# A helical minibinder against a Mucorales mitochondrial protein

The starting design was an 85-residue minibinder whose three helices lay against a largely helical, hydrophobic surface of the target, Altered inheritance of mitochondria protein 19 from Mucorales. All structures and all gains, losses and neutral effects described here were computed, not measured.

Target sequence: MTDNLFERIDKQSESPYPVWALSAFNLATVPASFRNAPGLPHPIVSIAFSAIFAGAGYVVNTGDSDNGSGIATAWGLSWAFLHAKKAILSRKPLPLALLGAVTVNTYIYGKKTLKVNGYL

Starting binder sequence: DLYYEIAIIIIKRALKKAEKSDPDSPATIFSVKSLKVALKVLEEAEEEGEIDEEELARLLAKAVAALLEMIRRRREEREEEEEEN

Co-folded model of the target and the binder:
């Protein structure tokens, strides 16, 4: 039971399912964003991120997990840096849950991205 | 500020990786274009402190357009391969 955690994370970065789940979560928050729920991005922004994450998952699913992970990482970092403050200051469970999902997803695919590019 | 710089470095490396991939693959085309847009988003946010939601939406539309181009390209390749008549 030594380094199995990191191997499980590496296997997840080769699967499209974590980033597709994030895409679905982003899309599911769109109705709340139309109702001006605090801590969420503009509805158009959330729809666009959902589409991009779905596309990243598609790239991973075709077998190009190196580039798909890069897309997921880039846009996960972008989401976090643009919206994390808003989500945290809202103190509402929905934006915080979305931020958590983005953080976990970015870690999974970001580890792969760093490894592929020689940082790990 | 430091977090933006780190993210930009990571994205630039991912972009270089994608640029060395098969240039005719629809997945490569989407990867390169979407990573360039992500870089522009973060560079503008770093320079101005925050990015306007309308500007962000406009930049995101470019990434979505790249996604649609990938989908169209793969459909065209499938139609050319359907030659059994």
């Amino acid at each position: 039971m030594t380094d199995n955690l990191f191997e499980r994370i590496d296997k997840q970065s080769e699967s499209p399912y974590p980033v597709w789940a994030l895409s679905a979560f982003n899309l599911a928050t769109v109705p709340a964003s139309f109702r001006n729920a605090p801590g969420l991005p503009h509805p158009i922004v959330s729809i666009a991120f959902s589409a991009i994450f779905a596309g990243a998952g598609y790239v991973v699913n075709t077998g190009d997990s190196d580039n798909g992970s890069g897309i997921a990482t880039a846009w996960g970092l972008s989401w976090a840096f643009l919206h994390a403050k808003k989500a945290i200051l809202s103190r509402k469970p929905l934006p915080l849950a979305l931020l958590g999902a983005v953080t976990v997803n970015t870690y999974i695919y970001g580890k792969k991205t760093l490894k592929v590019n020689g940082y790990l | 500020d430091l977090y933006y710089e780190i993210a930009i470095i990571i994205i630039k490396r991912a972009l270089k990786k994608a640029e060395k991939s098969d240039p005719d693959s629809p997945a490569t085309i989407f990867s390169v274009k979407s990573l360039k847009v992500a870089l522009k988003v973060l560079e503008e946010a770093e320079e101005e402190g925050e990015i306007d939601e309308e500007e962000l939406a406009r930049l995101l539309a470019k990434a979505v357009a790249a996604l649609l181009e990938m989908i169209r390209r793969r459909r065209e390749e499938r139609e050319e391969e359907e030659e059994e008549n």

The binder's first helix ran from target Phe81 to Tyr119, forming a salt bridge between its own Lys17 and target Asp66. The second lay along target Val59, Ile71 and Trp75, and the third covered the target from Val45 to Val59. Mutated residues below are always the binder's.

## 1. Positions 27, 60 and 71

Ala27 to Asn, Leu60 to Ala and Ile71 to Leu were examined first. Ala27 had touched target Val59, Leu60 had packed against target Val45, Ala48, Phe49 and Trp75, and Ile71 had no steady partner. Predicted binding was enhanced, and the variant became the running best.

Asn27 kept its contact and added a hydrogen bond to target Thr62, while Ala60 only grazed its surroundings and Leu71 remained off the interface. The new bond may have helped offset the lost packing, although no mutation was tested alone.

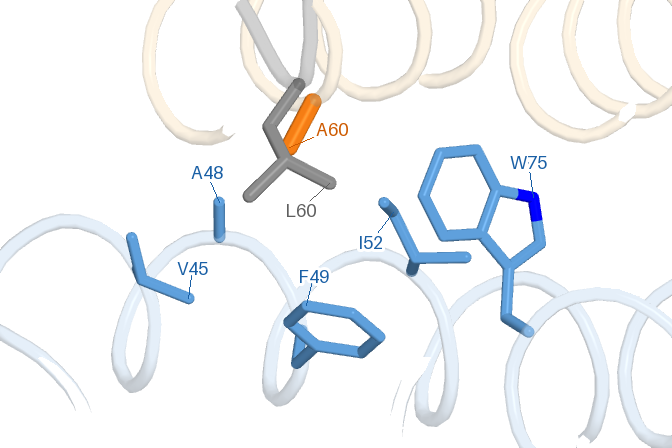
Leu60 to Ala beside target Val45, Ala48, Phe49, Ile52 and Trp75, with the old side chain gray, the new one orange and target residues blue. The close-ups each come from a single predicted structure, whose polar contacts are dashed; a bond that most other predictions lack is treated as absent in the text.

## 2. Positions 31 and 61

Ser31, which rested on target Asn67 and Ile71, was changed to Ala, and Ala61, which lacked a steady contact, to Gly. With these mutations the binder was predicted to bind much as before, and neither was kept.

Ala31 retained the same partners and Gly61 found none, suggesting that the serine hydroxyl contributed little.

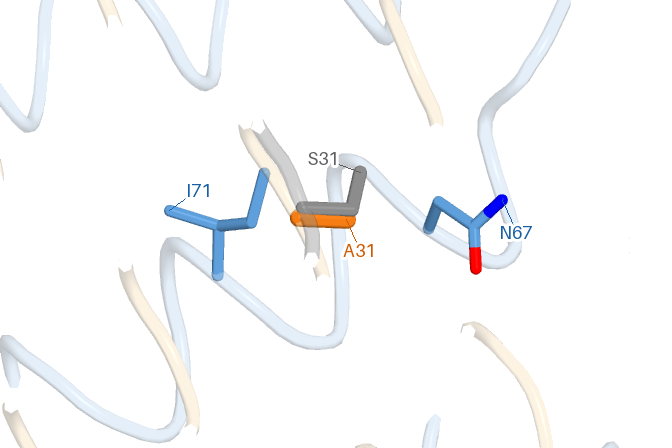
Ser31 to Ala beside target Asn67 and Ile71.

## 3. Positions 14 and 56

Ala14 to Gly altered a residue brushing target Gly70, Thr113 and Asn117, and Leu56 to Ile one packed against target Val45, Phe49 and Leu82. The prediction: essentially no change in binding, so the running best stood.

Gly14 lost its faint contacts, while Ile56 gave up target Phe49 but held the others. A similarly sized hydrophobic residue apparently sufficed at 56.

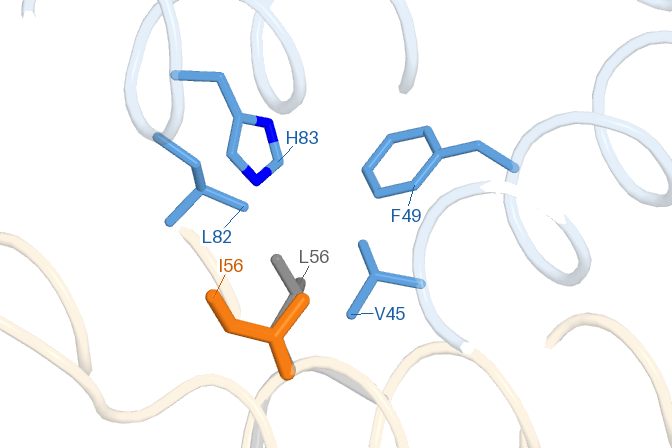
Leu56 to Ile among target Val45, Phe49, Leu82 and His83.

## 4. Positions 42 and 74

Leu42 to Asp and Arg74 to Leu were examined next. Leu42 had packed against target Ser78, and Arg74 had lightly touched target Tyr58 and Thr62. Predicted binding was greatly diminished, and the variant was discarded.

It could not be placed reliably on the target, so its contacts were unknown. A carboxylate near target Phe81 might have been costly to desolvate, but losing the arginine could also have mattered.

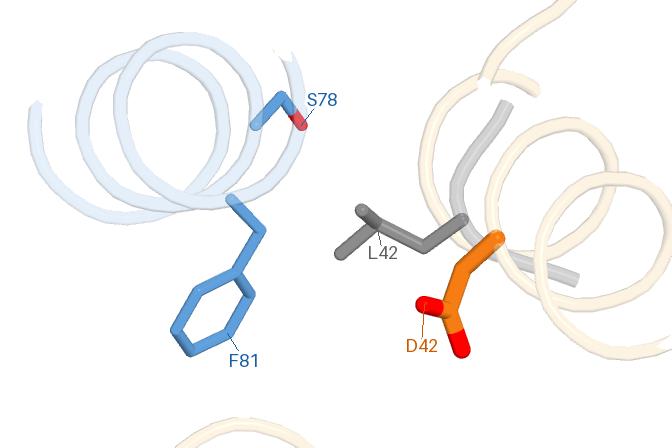
Leu42 to Asp, superimposed on the earlier design's pose, beside target Ser78 and Phe81.

## 5. Positions 18 and 35

Ala18, barely reaching target Asn67, became Gln, and Leu35, grazing target Gly70, Ile71 and Ala74, became His. With this pair the binder was expected to bind less avidly, and the running best was retained.

Gln18 hydrogen-bonded to target Asn67, and His35 to the backbone of target Gly70. However, binder Lys17 lost its salt bridge and binder Ser21 its bond to target Asn67. The larger side chains may have displaced existing interactions in making their own.

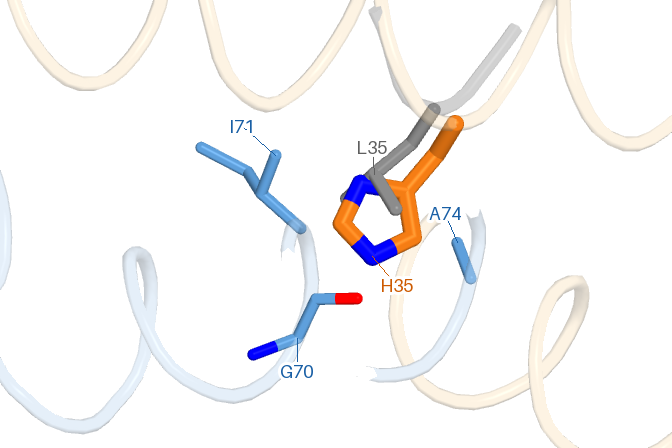
Leu35 to His beside target Gly70, Ile71 and Ala74.

## 6. Positions 18, 34 and 60

This variant combined Ala18 to His, Ser34 to Leu and Ala60 to Lys. Ala18 had skimmed target Asn67, Ser34 had made a backbone hydrogen bond to target Trp75, and Ala60 had grazed target Ala48, Ile52 and Trp75. The prediction: a far worse binder, which was dropped.

No dependable binding arrangement emerged. Lysine would have brought charge into a hydrophobic pocket, and leucine might have crowded target Trp75, but the mutations' effects could not be separated.

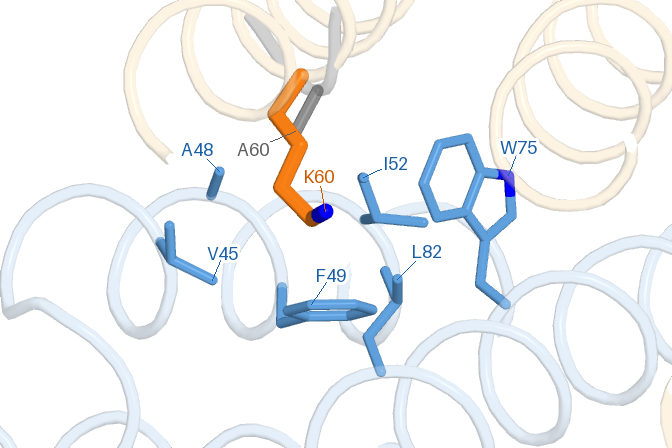
Ala60 to Lys among target Val45, Ala48, Phe49, Ile52, Trp75 and Leu82.

## 7. Positions 11, 17 and 53

Ile11 to Ala, Lys17 to Leu and Glu53 to Arg were examined together. Ile11 had packed on target Ala74, Lys17 had paired with target Asp66 and touched Val116, and Glu53 had hydrogen-bonded to target His83 and the His42 backbone. Predicted binding was essentially unaffected, and none was adopted.

Ala11 kept a faint contact, Leu17 packed against the lysine's former partners, and Arg53 rested on target His42. The salt bridge and hydrogen bonds thus seemed dispensable, perhaps because packing replaced them.

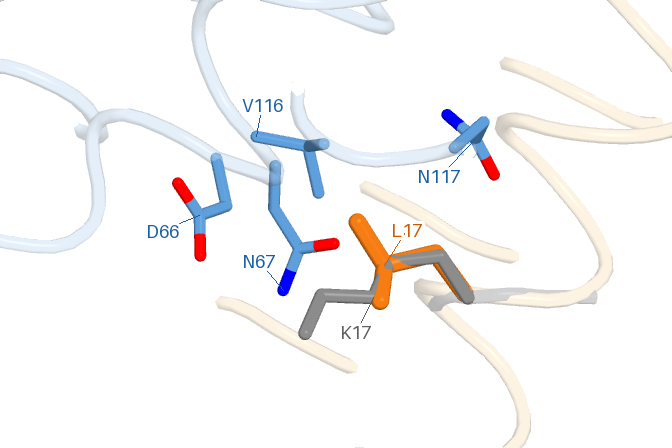
Lys17 to Leu beside target Asp66, Asn67, Val116 and Asn117.

## 8. Positions 53 and 60

Glu53, bonded to target His42 and His83, was changed to Leu, and Ala60, loosely touching target Ala48, Ile52 and Trp75, was returned to Leu. With both leucines the binder was predicted to bind more avidly, and it became the running best.

Leu53 packed on target His42, and Leu60 regained target Val45, Ala48, Phe49 and Trp75. Refilling this hydrophobic pocket was a plausible cause, implying that the first variant had improved despite its alanine, although Leu53 may have shared the credit.

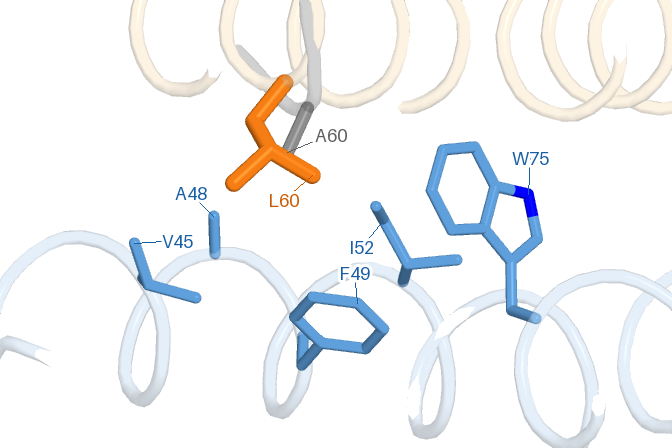
Ala60 to Leu among target Val45, Ala48, Phe49, Ile52 and Trp75.

## 9. Positions 3 and 31

Tyr3 to Phe was paired with Ser31 to Ala. Tyr3 had packed on target Leu77 and Phe81 and hydrogen-bonded to the Leu77 backbone, while Ser31 had touched target Asn67 and Ile71. The prediction: no appreciable change in binding, and the running best stayed.

Both replacements preserved the packing, though Phe3 lost the hydrogen bond. Neither hydroxyl appeared necessary.

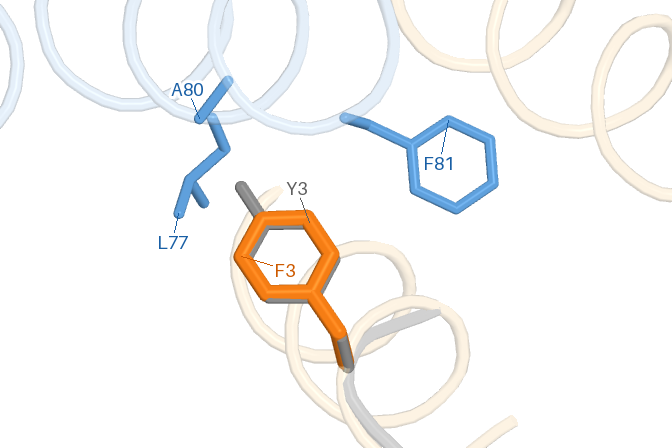
Tyr3 to Phe beside target Leu77, Ala80 and Phe81.

## 10. Positions 37 and 56

Val37 to Ser and Leu56 to Ala were then examined. Val37 had lain against target Trp75, and Leu56 against target Val45 and Leu82. Predicted binding was sharply diminished, and the variant was rejected.

Ser37 still touched the tryptophan, but Ala56 made no steady contact. Since isoleucine had been tolerated at 56, lost hydrophobic bulk was a likely cause, possibly compounded by a polar group beside the target's indole ring.

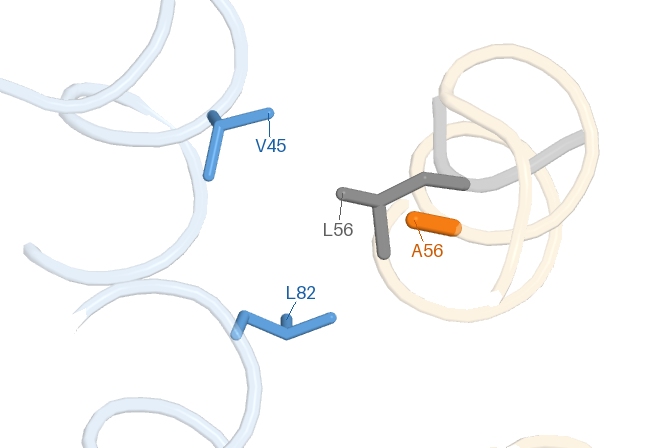
Leu56 to Ala beside target Val45 and Leu82.

## 11. Positions 14, 21 and 30

Ala14 became Trp, Ser21 became Gly and Phe30 became Glu. Ala14 had brushed target Gly70, Thr113 and Asn117, Ser21 had hydrogen-bonded to target Asn67, and Phe30 had covered target Gly55, Val59 and Ile71. With these mutations the binder was expected to bind far less avidly, and they were discarded.

Trp14 packed on target Thr113, but Gly21 and Glu30 lost contact, as did parts of the first helix. Glutamate probably could not replace a ring on so nonpolar a patch, and the bulky tryptophan may also have shifted its helix.

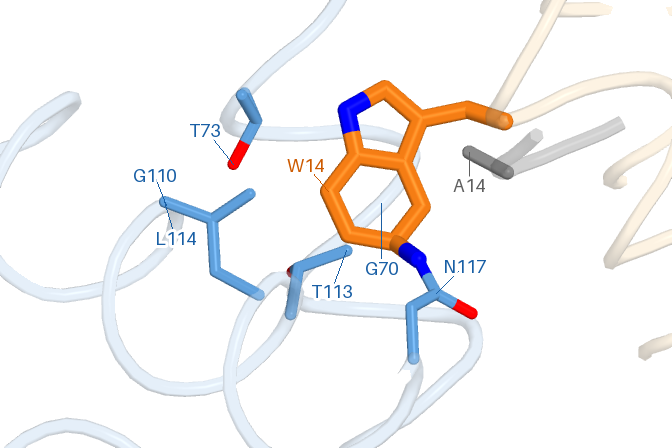
Ala14 to Trp near target Gly70, Thr73, Gly110, Thr113, Leu114 and Asn117.

## 12. Positions 1 and 46

Asp1 to Ser and Glu46 to Asp altered loop residues that only just reached target Phe81. The prediction: a better binder, which became the running best.

Ser1 had no steady contact, and Asp46 remained marginal. Elsewhere, binder Arg13 gained a hydrogen bond to the backbone of target Asn117, and binder Leu42 lost touch with target Ser78. These contacts did not clearly explain the improvement.

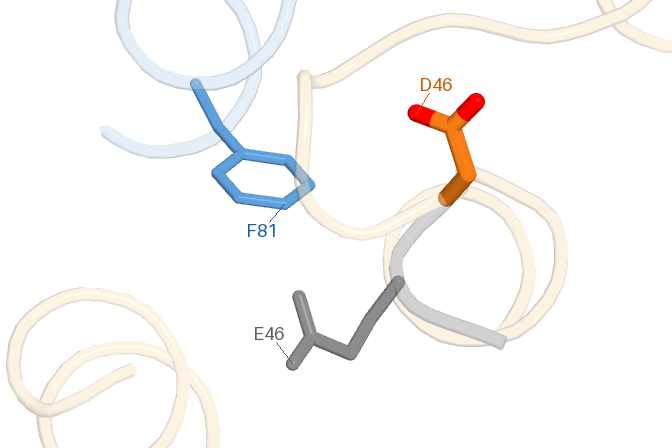
Glu46 to Asp near target Phe81.

## 13. Positions 3 and 41

Tyr3 to Phe was examined again, now with Val41 to Ile. Tyr3 still engaged target Leu77 and Phe81, and Val41 packed against target Trp75 and Leu82. Predicted binding was largely unaffected, and the running best was kept.

Both replacements maintained their packing, although the backbone hydrogen bonds made by binder residues 3 and 13 disappeared. Preserving the hydrophobic surface was apparently enough.

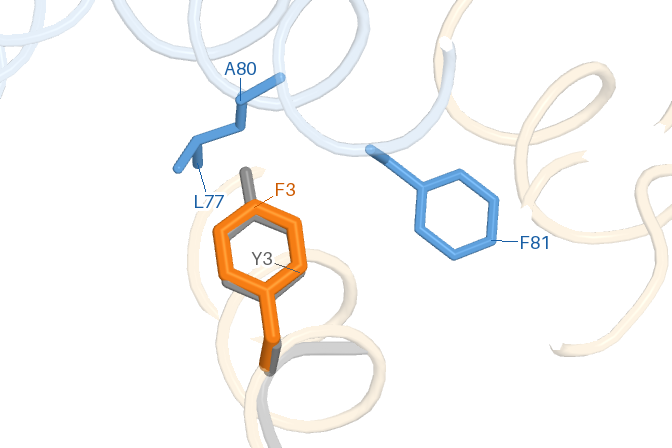
Tyr3 to Phe beside target Leu77, Ala80 and Phe81.

## 14. Positions 35 and 74

Leu35, lightly touching target Gly70, Ile71 and Ala74, became Phe, and Arg74, resting on target Tyr58, became Lys. With this pair the binder was predicted to bind less avidly, and neither mutation was carried forward.

Phe35 packed more fully and Lys74 kept its partner, but binder Tyr3 and Ala7 lost target Leu77. As with histidine, a ring at 35 may have disturbed the first helix, though an effect of the lysine was not excluded.

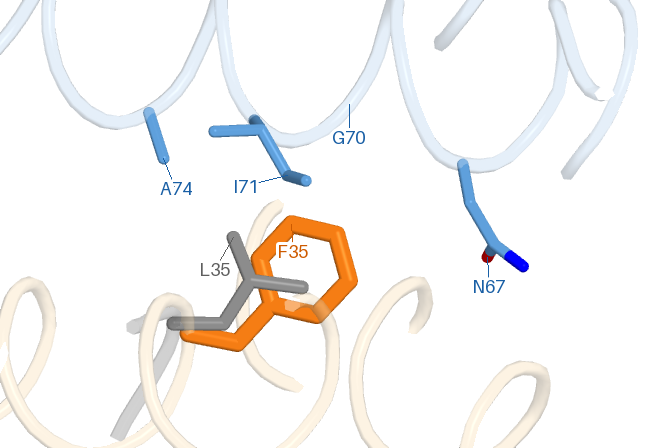
Leu35 to Phe beside target Asn67, Gly70, Ile71 and Ala74.

## 15. Positions 13 and 42

Arg13 to Gln was combined with Leu42 to His. Arg13 had packed on target Asn117 and Tyr119 and bonded to the Asn117 backbone, while Leu42 had packed on target Phe81. The prediction: a worse binder, which was set aside.

Gln13 kept the packing without the bond, and His42 stayed on target Phe81 while hydrogen-bonding to Ser78. Together with the aspartate variant, this suggested a nonpolar preference at 42, although the shorter residue at 13 could have contributed.

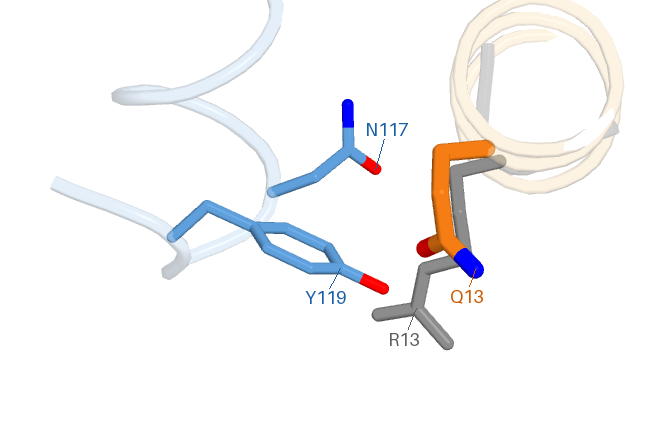
Arg13 to Gln beside target Asn117 and Tyr119.

## 16. Positions 30 and 35

Phe30 to Asp and Leu35 to Ser were examined together. Phe30 had covered target Ile52, Gly55, Val59 and Ile71, and Leu35 had skimmed target Gly70, Ile71 and Ala74. Predicted binding was greatly diminished, and the running best remained.

The model found no convincing placement for this variant. Exchanging both hydrophobic side chains for small polar ones probably deprived the second helix of its hold, consistent with the earlier glutamate at 30.

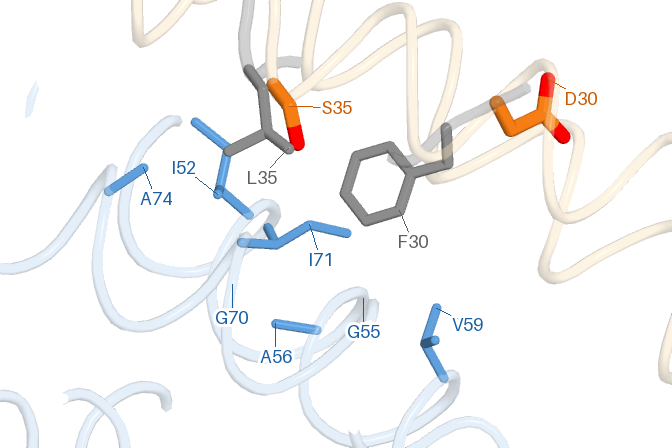
Phe30 to Asp and Leu35 to Ser among target Ile52, Gly55, Ala56, Val59, Gly70, Ile71 and Ala74.

## The final design

Variant 12 was the best overall, with a confidently modelled interface and far better predicted binding than the start. It carried Asp1 to Ser, Ala27 to Asn, Glu46 to Asp, Glu53 to Leu and Ile71 to Leu, with Leu60 restored.

Final binder sequence: SLYYEIAIIIIKRALKKAEKSDPDSPNTIFSVKSLKVALKVLEEADEEGEIDLEELARLLAKAVAALLEMLRRRREEREEEEEEN

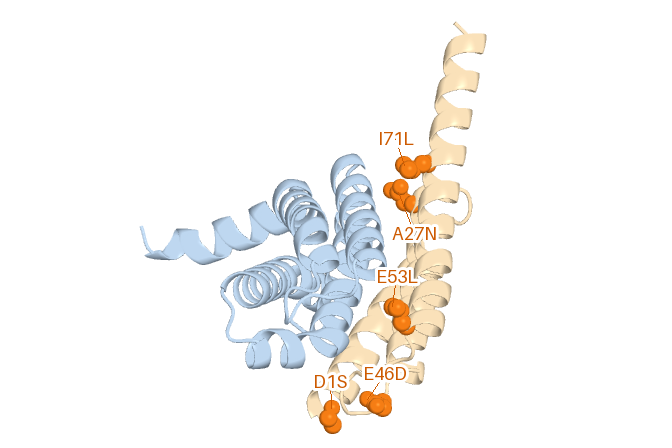
The final complex, with the target pale blue, the binder pale orange and side chains that differ from the start as orange spheres.

## What the target wanted from a binder

Although mutations were never tested singly, the predictions favored a hydrophobic centre: binder Phe30 over target Ile52, Gly55, Val59 and Ile71, leucine or isoleucine at 56 against target Val45 and Leu82, and Leu60 beside target Phe49 and Trp75. Aliphatic residues at binder 37 and 41 suited target Trp75, while Leu42 and an aromatic ring at 3 suited target Phe81.

At the margins, the favored design placed Leu53 on target His42, Asn27 by target Thr62 and Asp64, Arg13 by target Asn117 and Arg74 on target Tyr58. The hydroxyls at binder 3 and 31 and the Lys17 salt bridge appeared optional.

The predictions disfavored variants with charge at binder 30, 42 or 60, truncation at 56, bulk at 14, 18 or 34, or a ring or serine at 35. Added hydrogen bonds were no assurance of better predicted binding, especially where they displaced existing contacts.